Nanobody design against TsaE

This site on TsaE, a tRNA threonylcarbamoyladenosine biosynthesis protein from an unclassified deltaproteobacterium, mixes exposed hydrophobic side chains with acidic ones and open stretches of backbone. A binder has to cover the nonpolar surface while compensating any polar group that it cuts off from water.

Target sequence: MQITTKSVAETQKFAAALAKKLKRGDIIALTGELGAGKTCLVQGLANGLHIKKKYYVNSPTFTILNIYEGGRYSVYHFDWYRLTSSGAAIDVGLEEYFDGDGISVIEWAEKFPDLLPKRTIWIKMEAVTKTKRKITYAI

Starting nanobody (VHH): DVQLVESGGGVVQPGGSLRLSCVASGYTVRFLLMGWYRQAPGKEREKVAHIVTASVTFYADSAKGRFTISRDESKNTVYLQMNSLRPEDTAAYYCRAFRQETIETYWGQGTLVTVSS

Here is the predicted structure of the unmutated complex.
Amino acid sequence: MQITTKSVAETQKFAAALAKKLKRGDIIALTGELGAGKTCLVQGLANGLHIKKKYYVNSPTFTILNIYEGGRYSVYHFDWYRLTSSGAAIDVGLEEYFDGDGISVIEWAEKFPDLLPKRTIWIKMEAVTKTKRKITYAI
Amino acid sequence: DVQLVESGGGVVQPGGSLRLSCVASGYTVRFLLMGWYRQAPGKEREKVAHIVTASVTFYADSAKGRFTISRDESKNTVYLQMNSLRPEDTAAYYCRAFRQETIETYWGQGTLVTVSS
């Protein structure tokens, strides 16, 4: 399926609506270039899951995993950008989170696609213009 | 440099309990997660449990319902409460900590747990 959003607010609204369809243990793999809106989509997912406002959803600078709690599901927010091998990703304990009670969301997931189970929901984000984003997904 | 020091191992009868502790010493370092692994003689090391926050924990099937992991982040300490111990729980137990800023794993030297009648 594919949609086009016209603003950050529309992207977050789409992500919040998507979050309502998510179930325990769902895995979302985000692809797209830097600036395509991946972190904006994660902010919308967190809003839709009613994550506590004390958590500030940002693009990680020096972290690999952020955990947001207090909503309908915990959110395990991974960013694989800094990882140089699949072994490093496994050292964080990926399967434990995938089989857990939360929602896993992985930015730069295309770096290690073999680590992701077949049930993974792939979402591609593309900047069409300065304000428009094309979102391609299979839910 | 970070050192992980385990304590609390020993000899216990089947059905007994032990509490393992692991303290990270050295400079103040924040770990993404801490956990416990074990290795019985002639076997590969296996994960027992790990903890990220009080509500984000993982247990191997062999530990579920019997073992409880907890963490005191202010003291850089992780605990493993082991109840209803069985002879197959006999192993060297190793503490593990992971620092995401440097993508580094740290291991303790181990503490021996023996479950025998």

Residues are numbered sequentially along each chain, without an antibody numbering scheme. All structures and effects on binding are computed rather than measured, and may be mistaken. Each step changes the binder and is compared with the reference, the best design up to that point.

Step 1. Leu33→Phe in CDR1 with Thr53→Phe in CDR2 is predicted to impair binding. Leu33 only grazes target Val92 and Tyr97, while Thr53 donates a hydrogen bond to target Glu69. The variant cannot be placed reliably, but phenylalanine cannot supply that bond, and either ring may be too bulky. The starting design remains the reference.

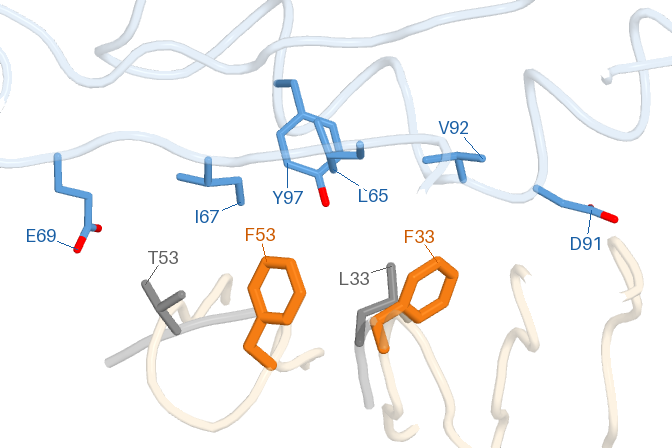
Leu33→Phe and Thr53→Phe near target Glu69, Val92 and Tyr97, with old side chains gray, new ones orange and target residues blue. In every panel, a dashed line is a polar contact in that particular model; the discussion ignores those that don't recur across predictions.

Step 2. His50→Asn in CDR2 and Gln100→Leu in CDR3 are together predicted to destabilize the complex greatly. His50 rests against target Glu96, and Gln100 hydrogen-bonds to the backbone of target Ile64 and Leu65. No dependable binding mode emerges. Leucine's lack of a polar group or asparagine's shorter reach could be responsible.

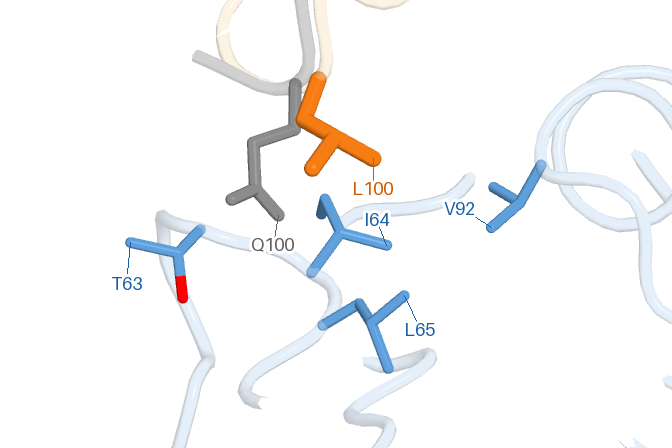
Gln100→Leu beside target Thr63, Ile64 and Leu65.

Step 3. With Ser55→Pro in CDR2, predicted binding is sharply reduced. Serine hydrogen-bonds to target Glu69, whereas proline has neither a hydroxyl nor a backbone NH to offer. It may also bend the loop, although the variant's placement is too uncertain to tell.

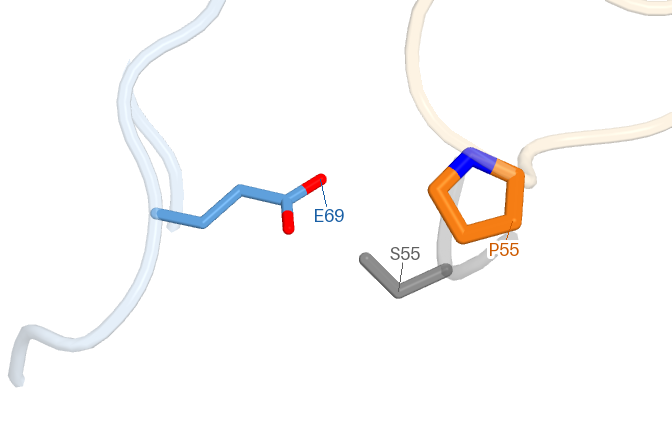
Ser55→Pro beside target Glu69.

Step 4. Leu32→Trp in CDR1 plus Val52→Lys in CDR2 is predicted to diminish binding severely. The original residues lie against target Leu65 and Ile67, respectively. The new contacts are unresolved, but a large indole or a buried charge could each sit badly on this hydrophobic strand.

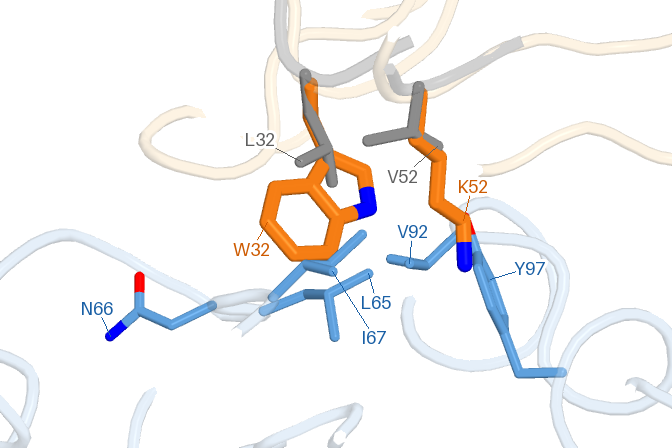
Leu32→Trp and Val52→Lys laid onto the reference pose, near target Leu65, Ile67 and Tyr97.

Step 5. Phe58→Tyr in CDR2 is predicted to be very harmful. The phenyl ring lies against target Glu96, and the variant has no trustworthy pose. There may be no room for the added hydroxyl, but the contacts do not explain so large a loss.

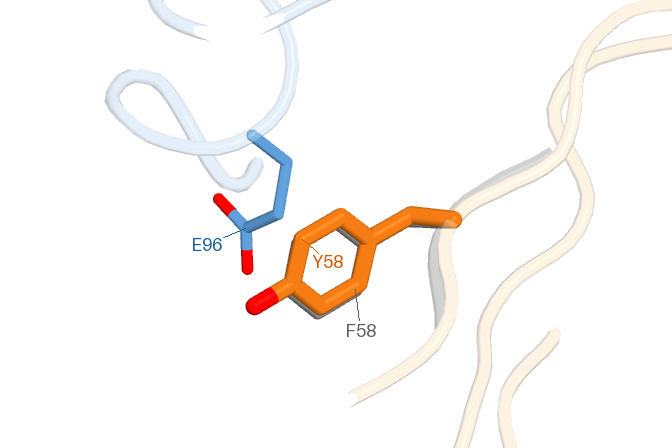
Phe58→Tyr laid onto the reference pose, beside target Glu96.

Step 6. Phe58→Leu is predicted to impair binding. Leucine stays nonpolar but lacks the flat face that meets target Glu96. Shape may therefore matter, though this variant also docks ambiguously.

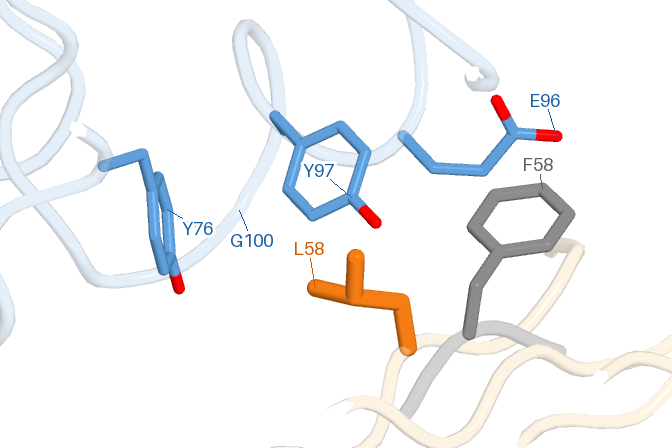
Phe58→Leu among target Tyr76, Glu96 and Tyr97.

Step 7. After Phe58→His, predicted binding is reduced. Its contacts are uncertain, but a smaller, more polar ring may fit less well against target Glu96. The three replacements suggest that both the size and the nonpolar character of phenylalanine count, and Phe58 stays.

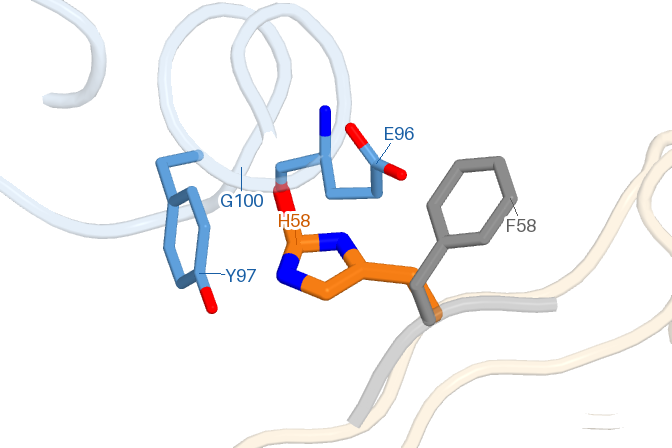
Phe58→His near target Glu96, Tyr97 and Gly100.

Step 8. Gln100→His with Ile103→Phe, both in CDR3, is predicted to destabilize the complex strongly. Both original residues touch target Ile64, and the glutamine also bonds to the backbone there. Rigid rings might crowd this spot, but no reliable pose confirms it. The reference is still the starting design.

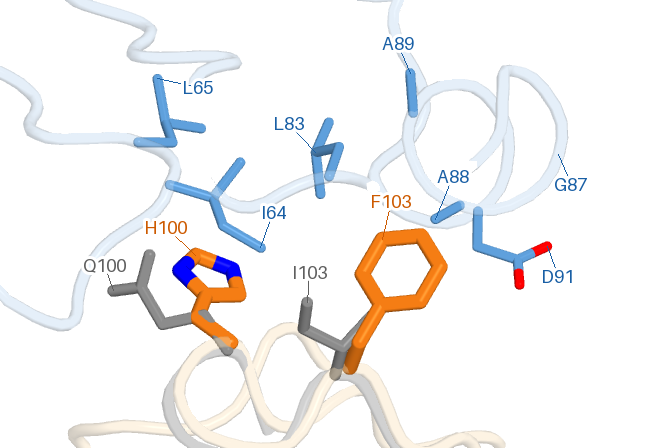
Gln100→His and Ile103→Phe laid onto the reference pose, near target Ile64, Leu65 and Asp91.

Step 9. Val52→Pro is predicted to boost binding greatly. Proline keeps valine's contact with target Ile67 and also reaches target Tyr97. Its neighbours shift: binder Thr53 settles on target Ile67, binder Val56 moves from there to target Glu69, and binder Phe58 meets target Tyr76. Binder Leu32 and His50 lose their packing against target Leu65 and Glu96, respectively. The ring probably fills a hydrophobic niche while holding CDR2 in a suitable shape. This variant becomes the reference.

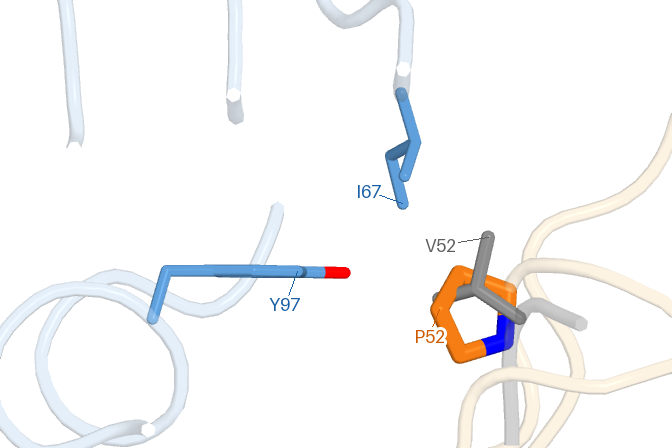
Val52→Pro beside target Ile67 and Tyr97.

Step 10. Val56→Ile in CDR2 with Thr105→Val in CDR3 is predicted to improve binding. Position 56 lies against target Glu69 as before. Val105 sits against target Asp91, which threonine only brushes, and binder Arg96 gains a salt bridge to that aspartate. Exchanging a hydroxyl for a methyl group may help shelter the ion pair. Both changes are carried forward.

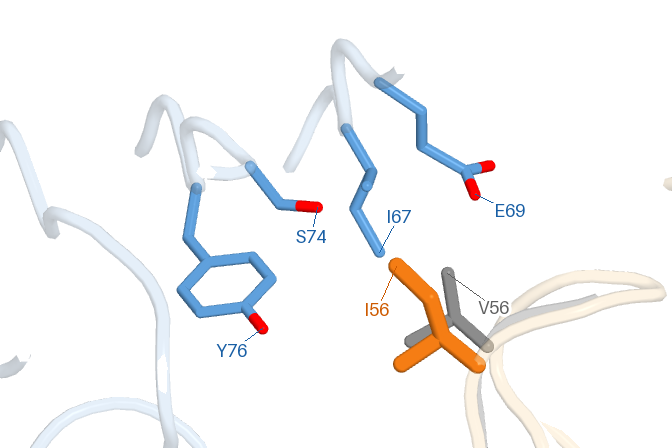
Val56→Ile among target Ile67, Glu69, Ser74 and Tyr76.

Step 11. Thr53→Ser together with Glu101→Asp in CDR3 is predicted to be harmful. Serine loses threonine's packing on target Ile67 and its hydrogen bond to target Glu69, while the binder backbone at 101 still bonds to target Arg82. The contacts point to position 53, whose methyl group may orient the hydroxyl, but neither change is tested alone.

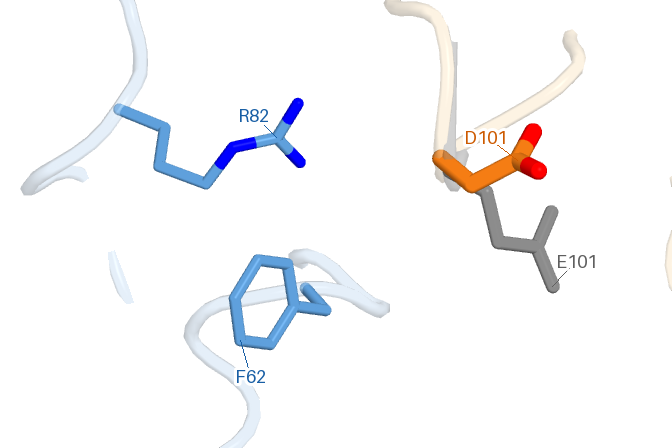
Glu101→Asp near target Phe62 and Arg82.

Step 12. Ile56→Gln is predicted to diminish binding sharply. Glutamine forms hydrogen bonds to target Glu69, Ser74 and Tyr76, yet binder Pro52 leaves target Tyr97 and binder Thr53 leaves target Ile67. Binder His50 also switches its hydrogen bond from target Glu96 to Tyr97. The new bonds apparently fail to repay the lost packing and the cost of stripping water from an amide.

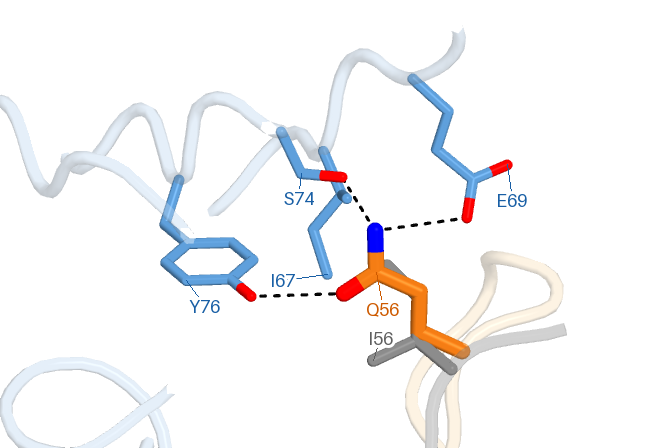
Ile56→Gln among target Ile67, Glu69, Ser74 and Tyr76.

Step 13. With Arg96→Asn in CDR3, predicted binding is greatly reduced. Arginine holds target Asp91 through both a salt bridge and a hydrogen bond to its backbone. Asparagine makes no lasting contact with the target, presumably because it is too short and carries no charge.

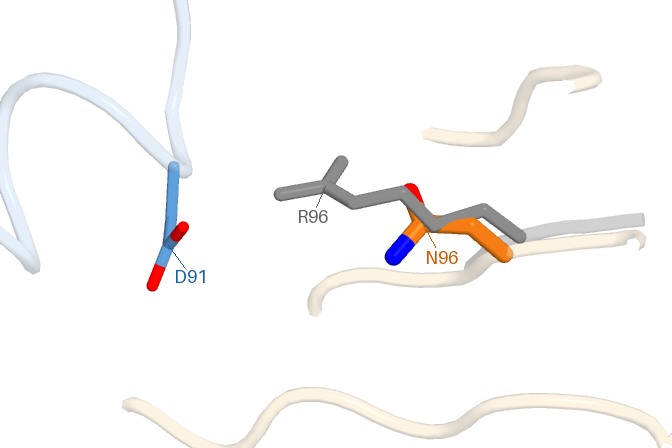
Arg96→Asn near target Asp91.

Step 14. Arg96→Tyr combined with Val105→Asn is predicted to destabilize the complex. Tyrosine reaches the backbone of target Asp91 but cannot form the salt bridge, and Asn105 scarcely meets that residue. The surviving hydrogen bond may be why the loss is smaller than in step 13, though either change could contribute to it.

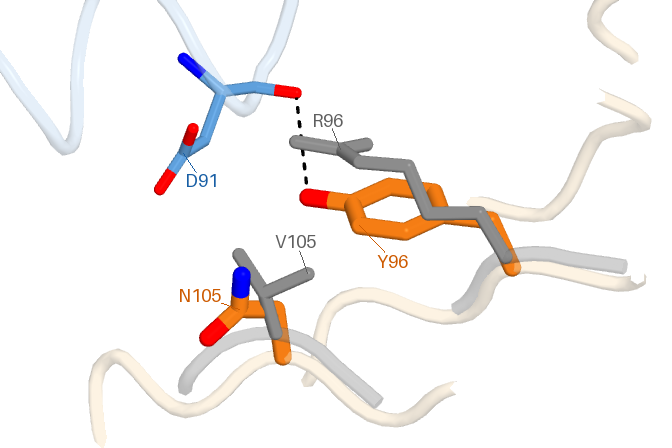
Arg96→Tyr and Val105→Asn near target Asp91.

Step 15. Ile56→Lys with Glu101→Tyr is predicted to impair binding severely. Lysine leaves target Glu69 to lie on target Tyr76 and form a salt bridge with target Asp101. The binder's Tyr101 touches target Phe62 and keeps the backbone bond to target Arg82. As in step 12, binder Pro52 parts from target Tyr97, so a long polar residue at 56 may displace CDR2, although a cost from the new tyrosine cannot be excluded.

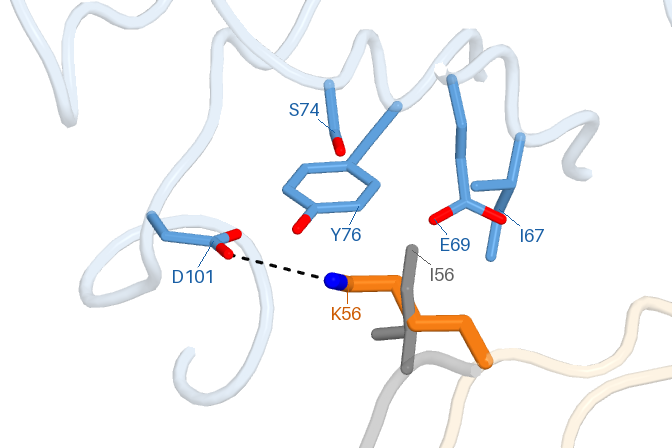
Ile56→Lys among target Glu69, Tyr76 and Asp101.

Step 16. Ile56→Val leaves predicted binding essentially unchanged. Either branched side chain rests on target Glu69, so the extra carbon seems to add little. This implies that the gain in step 10 comes mainly from Thr105→Val. The reference keeps Ile56.

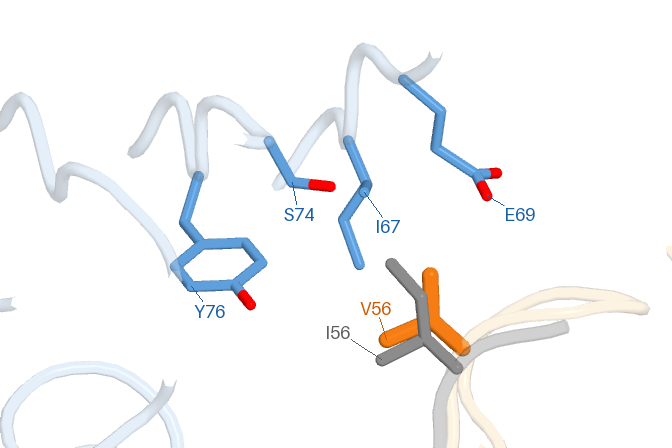
Ile56→Val among target Ile67, Glu69, Ser74 and Tyr76.

Step 17. Pro52→Val is predicted to be very harmful. Without the ring that spans target Ile67 and Tyr97, the binder no longer finds a well-defined position. Ile56 and Val105 apparently cannot make up for it.

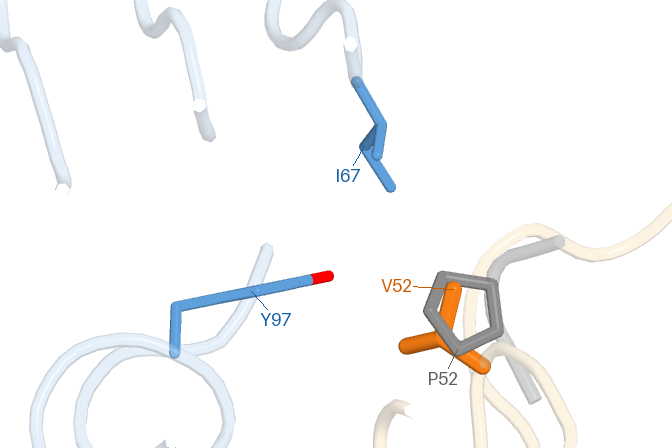
Pro52→Val beside target Ile67 and Tyr97.

The best design is the one from step 10, carrying Val52→Pro, Val56→Ile and Thr105→Val. Its predicted binding is far better than that of the starting design, and its interface is modelled with moderate confidence.

Final sequence: DVQLVESGGGVVQPGGSLRLSCVASGYTVRFLLMGWYRQAPGKEREKVAHIPTASITFYADSAKGRFTISRDESKNTVYLQMNSLRPEDTAAYYCRAFRQETIEVYWGQGTLVTVSS

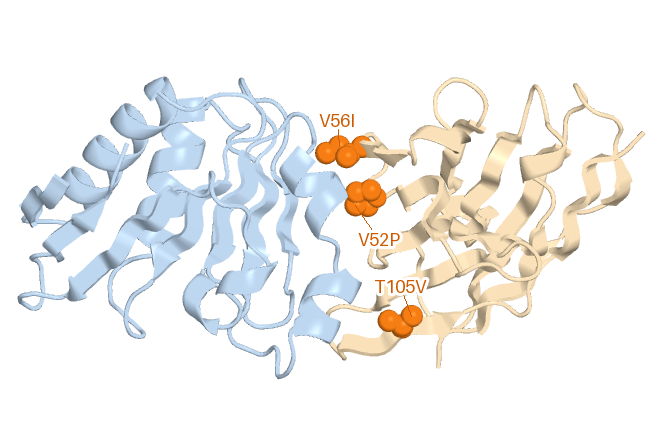
The final complex, with the target pale blue, the binder pale orange and the side chains that differ from the start as orange spheres.

The predictions favor a binder anchored in two places. In CDR2, they favor proline at 52 against target Ile67 and Tyr97, with Thr53 and Ser55 donating hydrogen bonds to target Glu69. Position 56 suits a compact hydrophobic residue, either valine or isoleucine. Phenylalanine is preferred at 58, although its alternatives are tested only without Pro52. In CDR3, they favor the length and charge of Arg96 at target Asp91, with nonpolar Val105 alongside. Binder His50, Gln100 and Ile103 also contact the target and seem worth keeping, on the weaker evidence of paired changes.

The predictions disfavor proline at 55, long polar side chains at 56 and neutral replacements at 96, and every paired change that introduces an aromatic ring fares worse. Extra hydrogen bonds or salt bridges are not expected to help if they come at the expense of the hydrophobic packing around binder Pro52.